Designing a minibinder against a staphylococcal DUF961 protein

The target was a DUF961 family protein from Staphylococcus, possibly a single domain of it.

Target sequence: MDLVVDFEKTFGEINFLGKEEKEVTKPTSDGGYTKTGEKFYKYTLASEVTGKDIVVKCDKEHEFKRFEPVKLVNGTVKPYVQNSGNFSMVNFSINAEDITSAGASSVDSVPNSKSQSK

Starting binder, 69 residues: SLEKEAERQNKYIAELHLEAIKNPDDKKLVRELERQIKIFKKLAKKAGHPDIYNMMNESFEMFKLLFLN

The two are predicted to dock like this:
């Protein structure tokens, strides 16, 4: 069951901490993996309001600065059971169609009348 | 044994948690889940698994954030 969540309301500002590239793979009969050529990314994001880190899966690659505020586009949550030895816990997988800069100064050039040639 | 008791209680709580996710509006179910997690805290500590309780409690807090807001 995928739950559509208002992540901004739930987690407040979320800040980029790190990215881990993952390769979409399929197991082979010899116990190895074969590369499919497709990639996805696990983004670790800090939630200031909750004091928690969340991991968000997204197919799109971005280069964010550490602690850059970001937003999730169409974020969803899927609950699953995670096993640890003889114990089981419910956990939550978070996915997003995209992750975008939320407070980016990507236009840090100071647009004044003289600098705007466009 | 305390270990086996902790494993059984953990499995029951995991089942309750999944059911609460399916029925987040069932207030009795959510209260029972919360109650069982609180009981599990002492059992887990005695069984030498306070980390299992910590993870379970963190999951429940996330459930509340995501589903009960």
């Amino acid at each position: 069951m995928d739950l559509v969540v208002d992540f901004e309301k739930t987690f407040g500002e979320i800040n980029f901490l790190g990215k881990e590239e993952k390769e979409v793979t399929k197991p082979t009969s010899d116990g190895g993996y074969t590369k499919t050529g497709e990639k996805f990314y696990k983004y670790t994001l800090a939630s200031e309001v909750t004091g928690k880190d969340i991991v968000v899966k997204c197919d799109k690659e971005h280069e964010f600065k550490r602690f850059e505020p970001v937003k999730l586009v169409n974020g969803t949550v899927k609950p699953y059971v995670q096993n640890s030895g003889n114990f089981s816990m419910v956990n939550f997988s978070i996915n997003a169609e995209d992750i975008t800069s939320a407070g980016a100064s990507s236009v840090d050039s100071v647009p004044n009348s003289k600098s705007q040639s466009k | 044994s305390l270990e086996k008791e902790a494993e059984r209680q953990n499995k029951y709580i995991a089942e309750l948690h999944l059911e609460a996710i399916k029925n987040p509006d069932d207030k009795k179910l959510v209260r029972e889940l919360e109650r069982q997690i609180k009981i599990f805290k002492k059992l887990a500590k005695k069984a030498g698994h306070p980390d299992i309780y910590n993870m379970m409690n963190e999951s429940f807090e996330m459930f509340k954030l995501l589903f009960l807001n």

The site was a largely hydrophobic surface made mostly of strands. Binder helix 1 lay along target N86, F87, S88, V90, V81 and P79, while helix 3 ran from F87 and M89 toward F92, F11, V77 and V5. All structures, and the effect of every substitution, were computed rather than measured.

Mutant 1. With L to M at position 18 and L to D at position 66, the design honestly looked like a step backward in predicted binding. Binder M18 kept the leucine's contacts with target V81 and V90. L66 had nestled among target V5, F11, V77 and F92, which aspartate only grazed. A short, charged side chain probably suited that greasy pocket poorly.

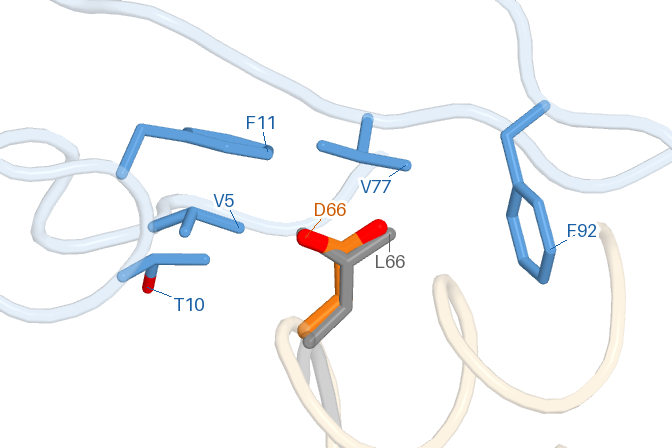
L to D at position 66 beside target V5, F11, V77 and F92, with the old side chain gray, the new orange and target residues blue. Only one of the repeated predictions is pictured each time, with dashes for its possible hydrogen bonds; some don't hold up in repeat predictions, and the text doesn't count them.

Mutant 2. Predicted affinity after S to W at position 59 and M to W at position 62 stood below that of the best design so far. W59 traded a hydrogen bond to the target's V90 backbone for packing against V90 and N91. W62 added target K52 and I54 to F11 and F92, but binder I52 lost target M89. The bulky rings may have displaced helix 3.

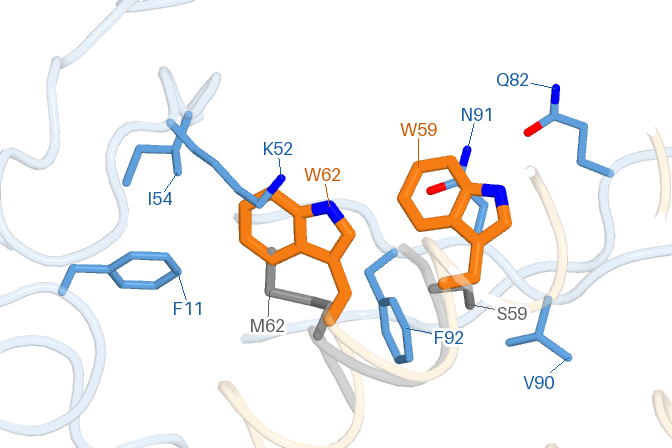
S to W at position 59 and M to W at position 62, near target F11, K52, V90 and F92.

Mutant 3. The computed effect of N to T at position 10 and S to V at position 59 was roughly neutral. Threonine preserved the hydrogen bond to the target's S88 backbone. Valine gave up serine's bond but rested against target V90, N91 and F92, perhaps an even exchange.

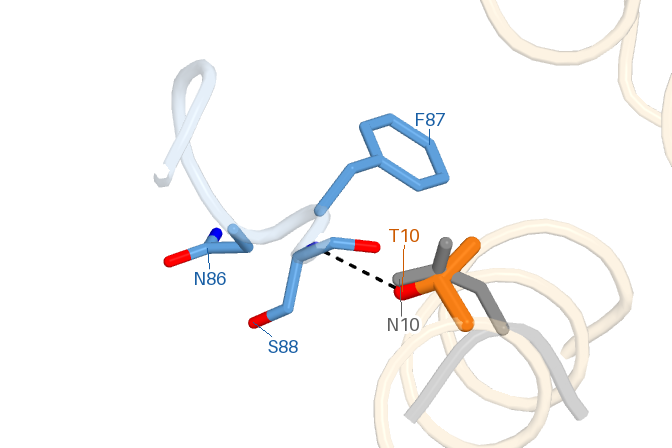
N to T at position 10, beside target N86, F87 and S88.

Mutant 4. After H to W at position 17, the binder was expected to hold the target more loosely. The larger ring still met only target V90, and binder F40 gained target F87. These contacts did not explain the decline.

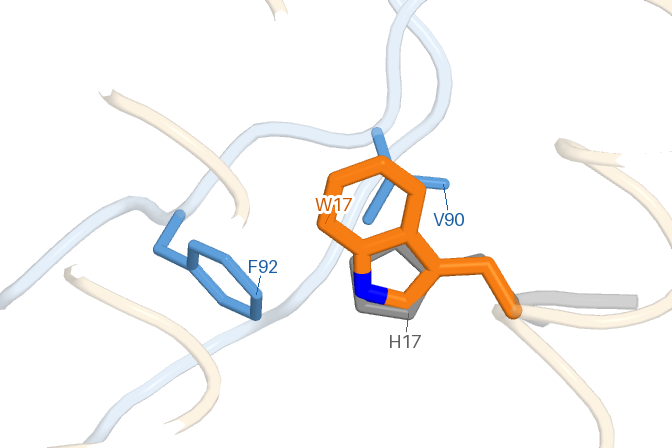
H to W at position 17, near target V90 and F92.

Mutant 5. Combining E to Q at position 58 with L to A at position 66 looked like a setback for predicted binding. Binder E58 had merely brushed target K52, and glutamine had no lasting partner. Alanine left the pocket around target F11, V77 and F92 unfilled, the likelier cause.

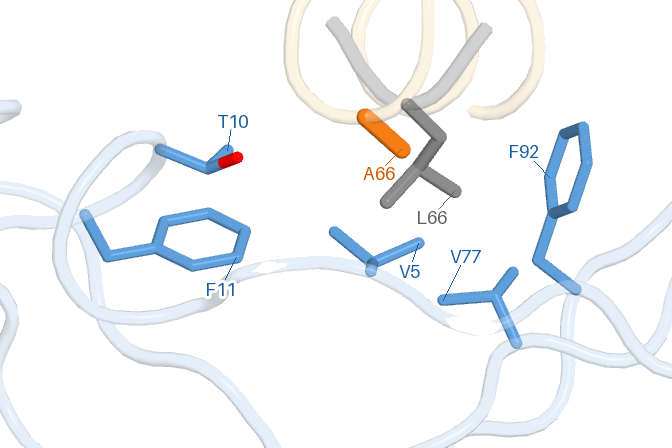
L to A at position 66, with target V5, F11, V77 and F92.

Mutant 6. Modelled affinity after I to V at position 52 and L to F at position 66 stood about level with the best design so far. Binder V52 kept target F87 but lost M89. F66 retained the leucine's partners and reached target F7 and I94, suggesting room for an aromatic ring.

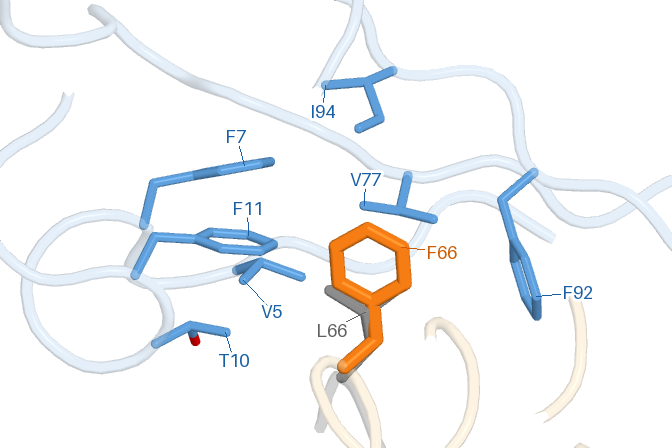
L to F at position 66, among target V5, F7, F11, V77, F92 and I94.

Mutant 7. E to M at position 3 with H to E at position 49 had little effect on predicted binding. Methionine made firmer contact with target F87, and the loop glutamate leaned on that ring as histidine had. Both positions appeared tolerant.

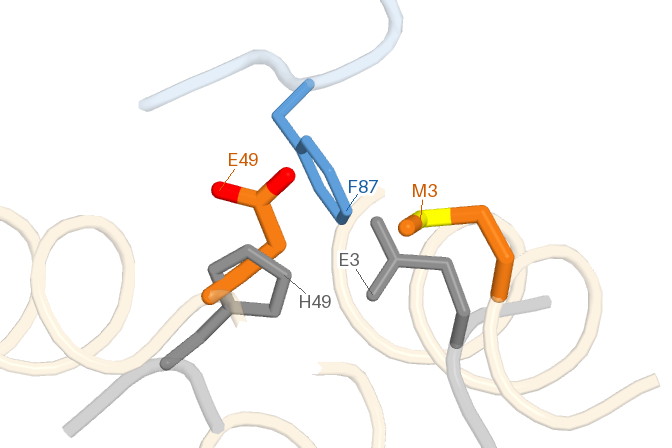
E to M at position 3 and H to E at position 49, near target F87.

Mutant 8. After A to L at position 14, the binder was predicted to grip more tightly, and this became the best design so far. Alanine had scarcely reached target S88 and V90. Leucine extended from helix 1 to target V81 and M89, probably filling a hydrophobic gap, and binder I21 gained target V90.

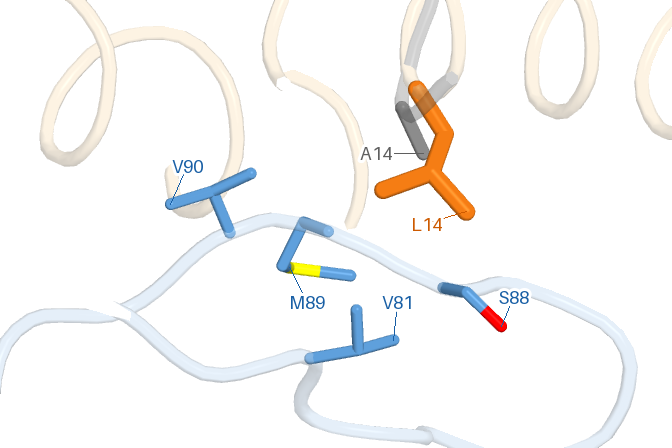
A to L at position 14, with target V81, S88, M89 and V90.

Mutant 9. H to W at position 17 with F to T at position 67 looked like an improvement in predicted binding, and both were carried forward. W17 now touched target M89 as well as V90. T67 gave up target L3 and F92, and binder L18 lost target V81 and V90. Tryptophan alone had fared worse in mutant 4, so the difference could have come from L14, T67 or their interplay with it.

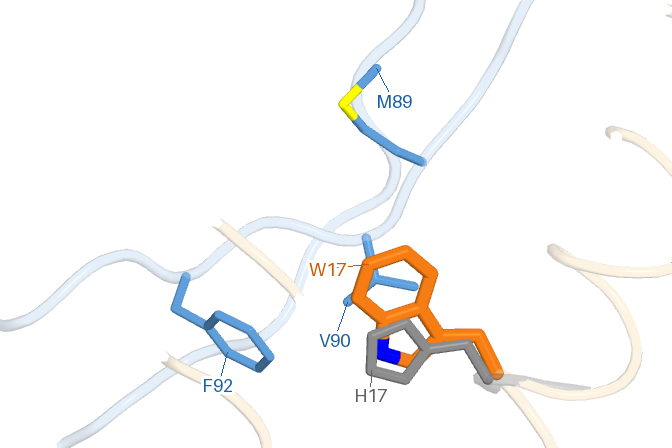
H to W at position 17, beside target M89, V90 and F92.

Mutant 10. Predicted affinity after N to H at position 10 and L to H at position 66 fell far below that of the best design so far. Binder N10 had bonded to the target's S88 backbone and L66 had filled the hydrophobic pocket. The mutant could not be placed reliably, so its contacts were unknown.

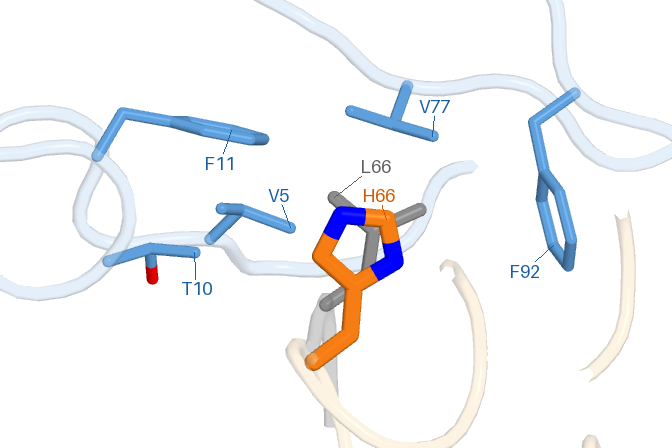
L to H at position 66, overlaid on the earlier design's pose, with target V5, F11, V77 and F92.

Mutant 11. F to Y at position 40 with L to H at position 66 was computed to be strongly unfavorable. The tyrosine, on helix 2, kept only glancing contact with target F87. H66 retained target V5 alone, and binder L14 and W17 both lost target M89. Histidine at 66 was shared with mutant 10, suggesting that the pocket disfavored a polar ring.

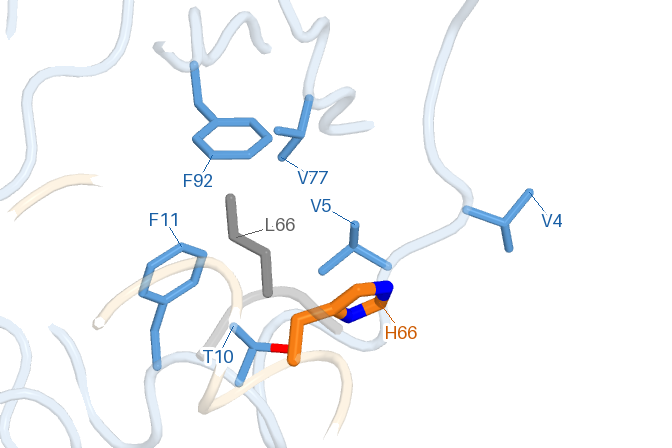
L to H at position 66, near target V5, F11, V77 and F92.

Mutant 12. After I to Y at position 21 and E to L at position 61, the modelled hold was far looser. Isoleucine had sat against target P79 and V90. Tyrosine left V90, touched F92 and hydrogen-bonded to the backbone of target M1 and L3. Position 61 lost only a faint contact with target K52. The contacts offered no clear explanation, though bonds to a potentially flexible chain end may be worth little.

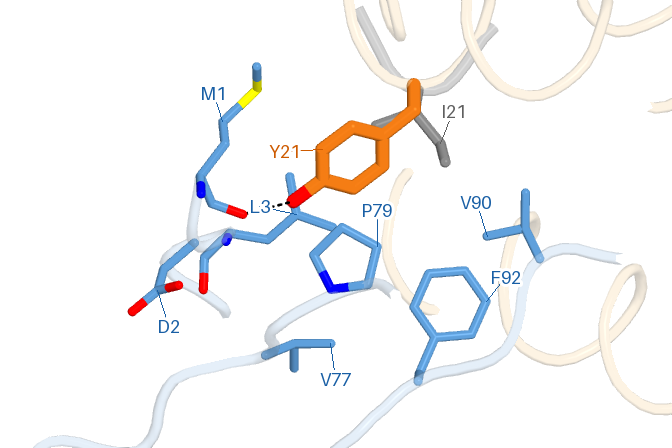
I to Y at position 21, with target M1, L3, P79, V90 and F92.

Mutant 13. I to V at position 52 with F to E at position 63 looked like a step backward in predicted binding. V52 kept target F87 and E63 still touched target F92, but binder M62 lost F92. Valine had been tolerated in mutant 6, so suspicion fell on placing a charge against that aromatic ring.

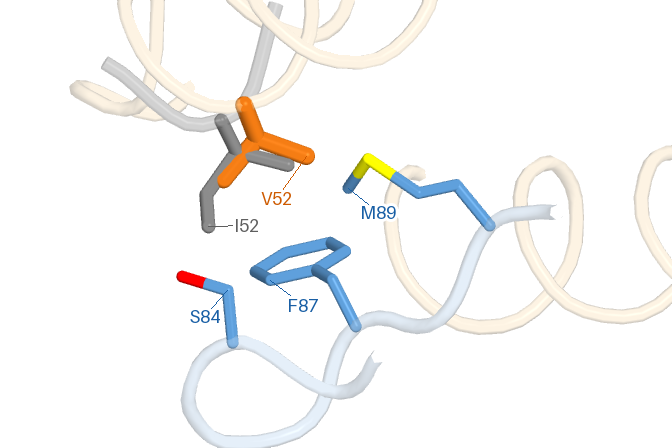
I to V at position 52, near target S84, F87 and M89.

Mutant 14. Expected affinity after N to E at position 10 stood below that of the best design so far. Glutamate kept target F87 and the bond to the S88 backbone, yet binder W17 lost target M89. A longer, charged side chain may have unsettled helix 1.

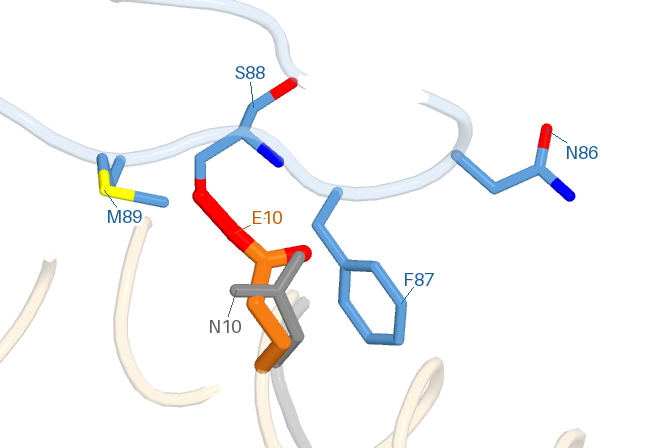
N to E at position 10, beside target N86, F87, S88 and M89.

Mutant 15. P to E at position 50 with L to G at position 68 was favorable for predicted binding, and both were kept. Neither position had a stable target contact before or after. Binder I21 gained target L3, while binder N69 lost target K9. Any benefit was presumably indirect, perhaps through the shape of helix 3 and the tail.

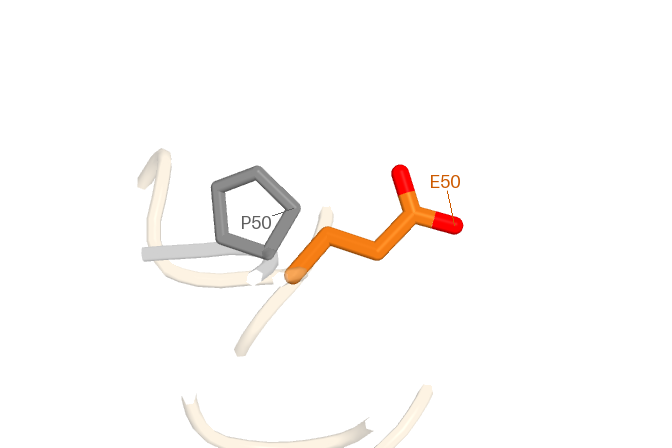
P to E at position 50, with no target residue close enough to draw.

Mutant 16. After E to N at position 7, the binder was predicted to hold about as tightly, and the substitution was not kept. The shorter asparagine lost the hydrogen bond to target N86 but retained F87, suggesting that the bond contributed little.

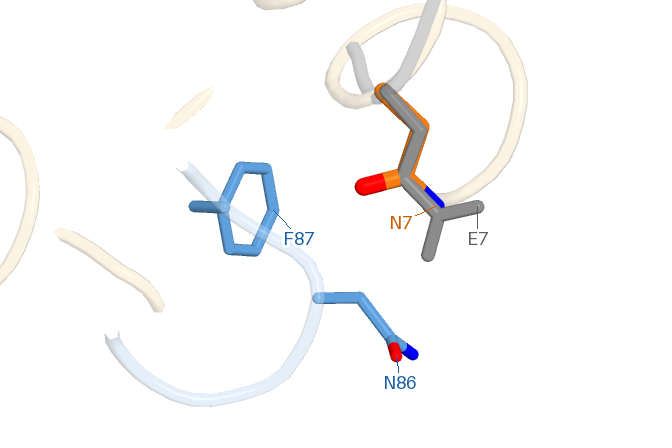
E to N at position 7, with target N86 and F87.

The overall best was mutant 15, carrying L14, W17, E50, T67 and G68. Its interface was modelled confidently, and its predicted binding was far better than the starting design's.

Final sequence: SLEKEAERQNKYILELWLEAIKNPDDKKLVRELERQIKIFKKLAKKAGHEDIYNMMNESFEMFKLLTGN

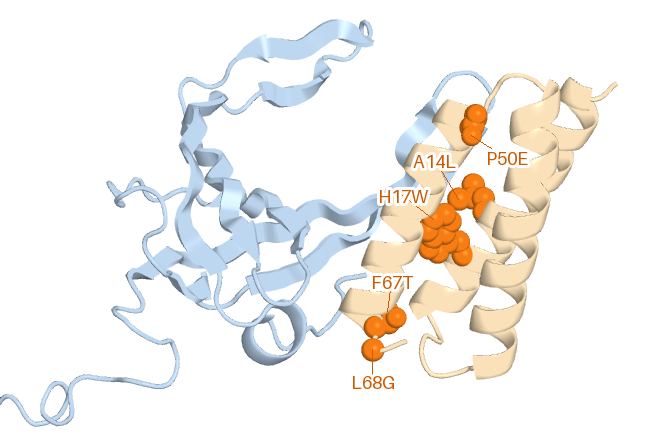
The final complex, with the target pale blue, the binder pale orange and the substituted side chains as orange spheres.

The predictions favored hydrophobic coverage of the target's strands. Binder position 66 suited leucine or phenylalanine in the pocket formed by target V5, F11, V77 and F92. Leucine at 14, against target V81 and M89, was the only substitution shown to help alone. Binder I21, M62 and F63 surrounded target F92, M55 and M56 covered M89, and F40, H49 and I52 met F87. W17 appeared in improved designs only alongside L14 and T67. Compact, neutral polar residues, asparagine or threonine at 10 and serine at 59, supplied backbone hydrogen bonds, although valine was tolerated at 59.

The predictions argued against glutamate at 10. On evidence from paired substitutions, they also disfavored tiny, polar or charged residues at 66, glutamate at 63, tyrosine at 21, and tryptophans together at 59 and 62.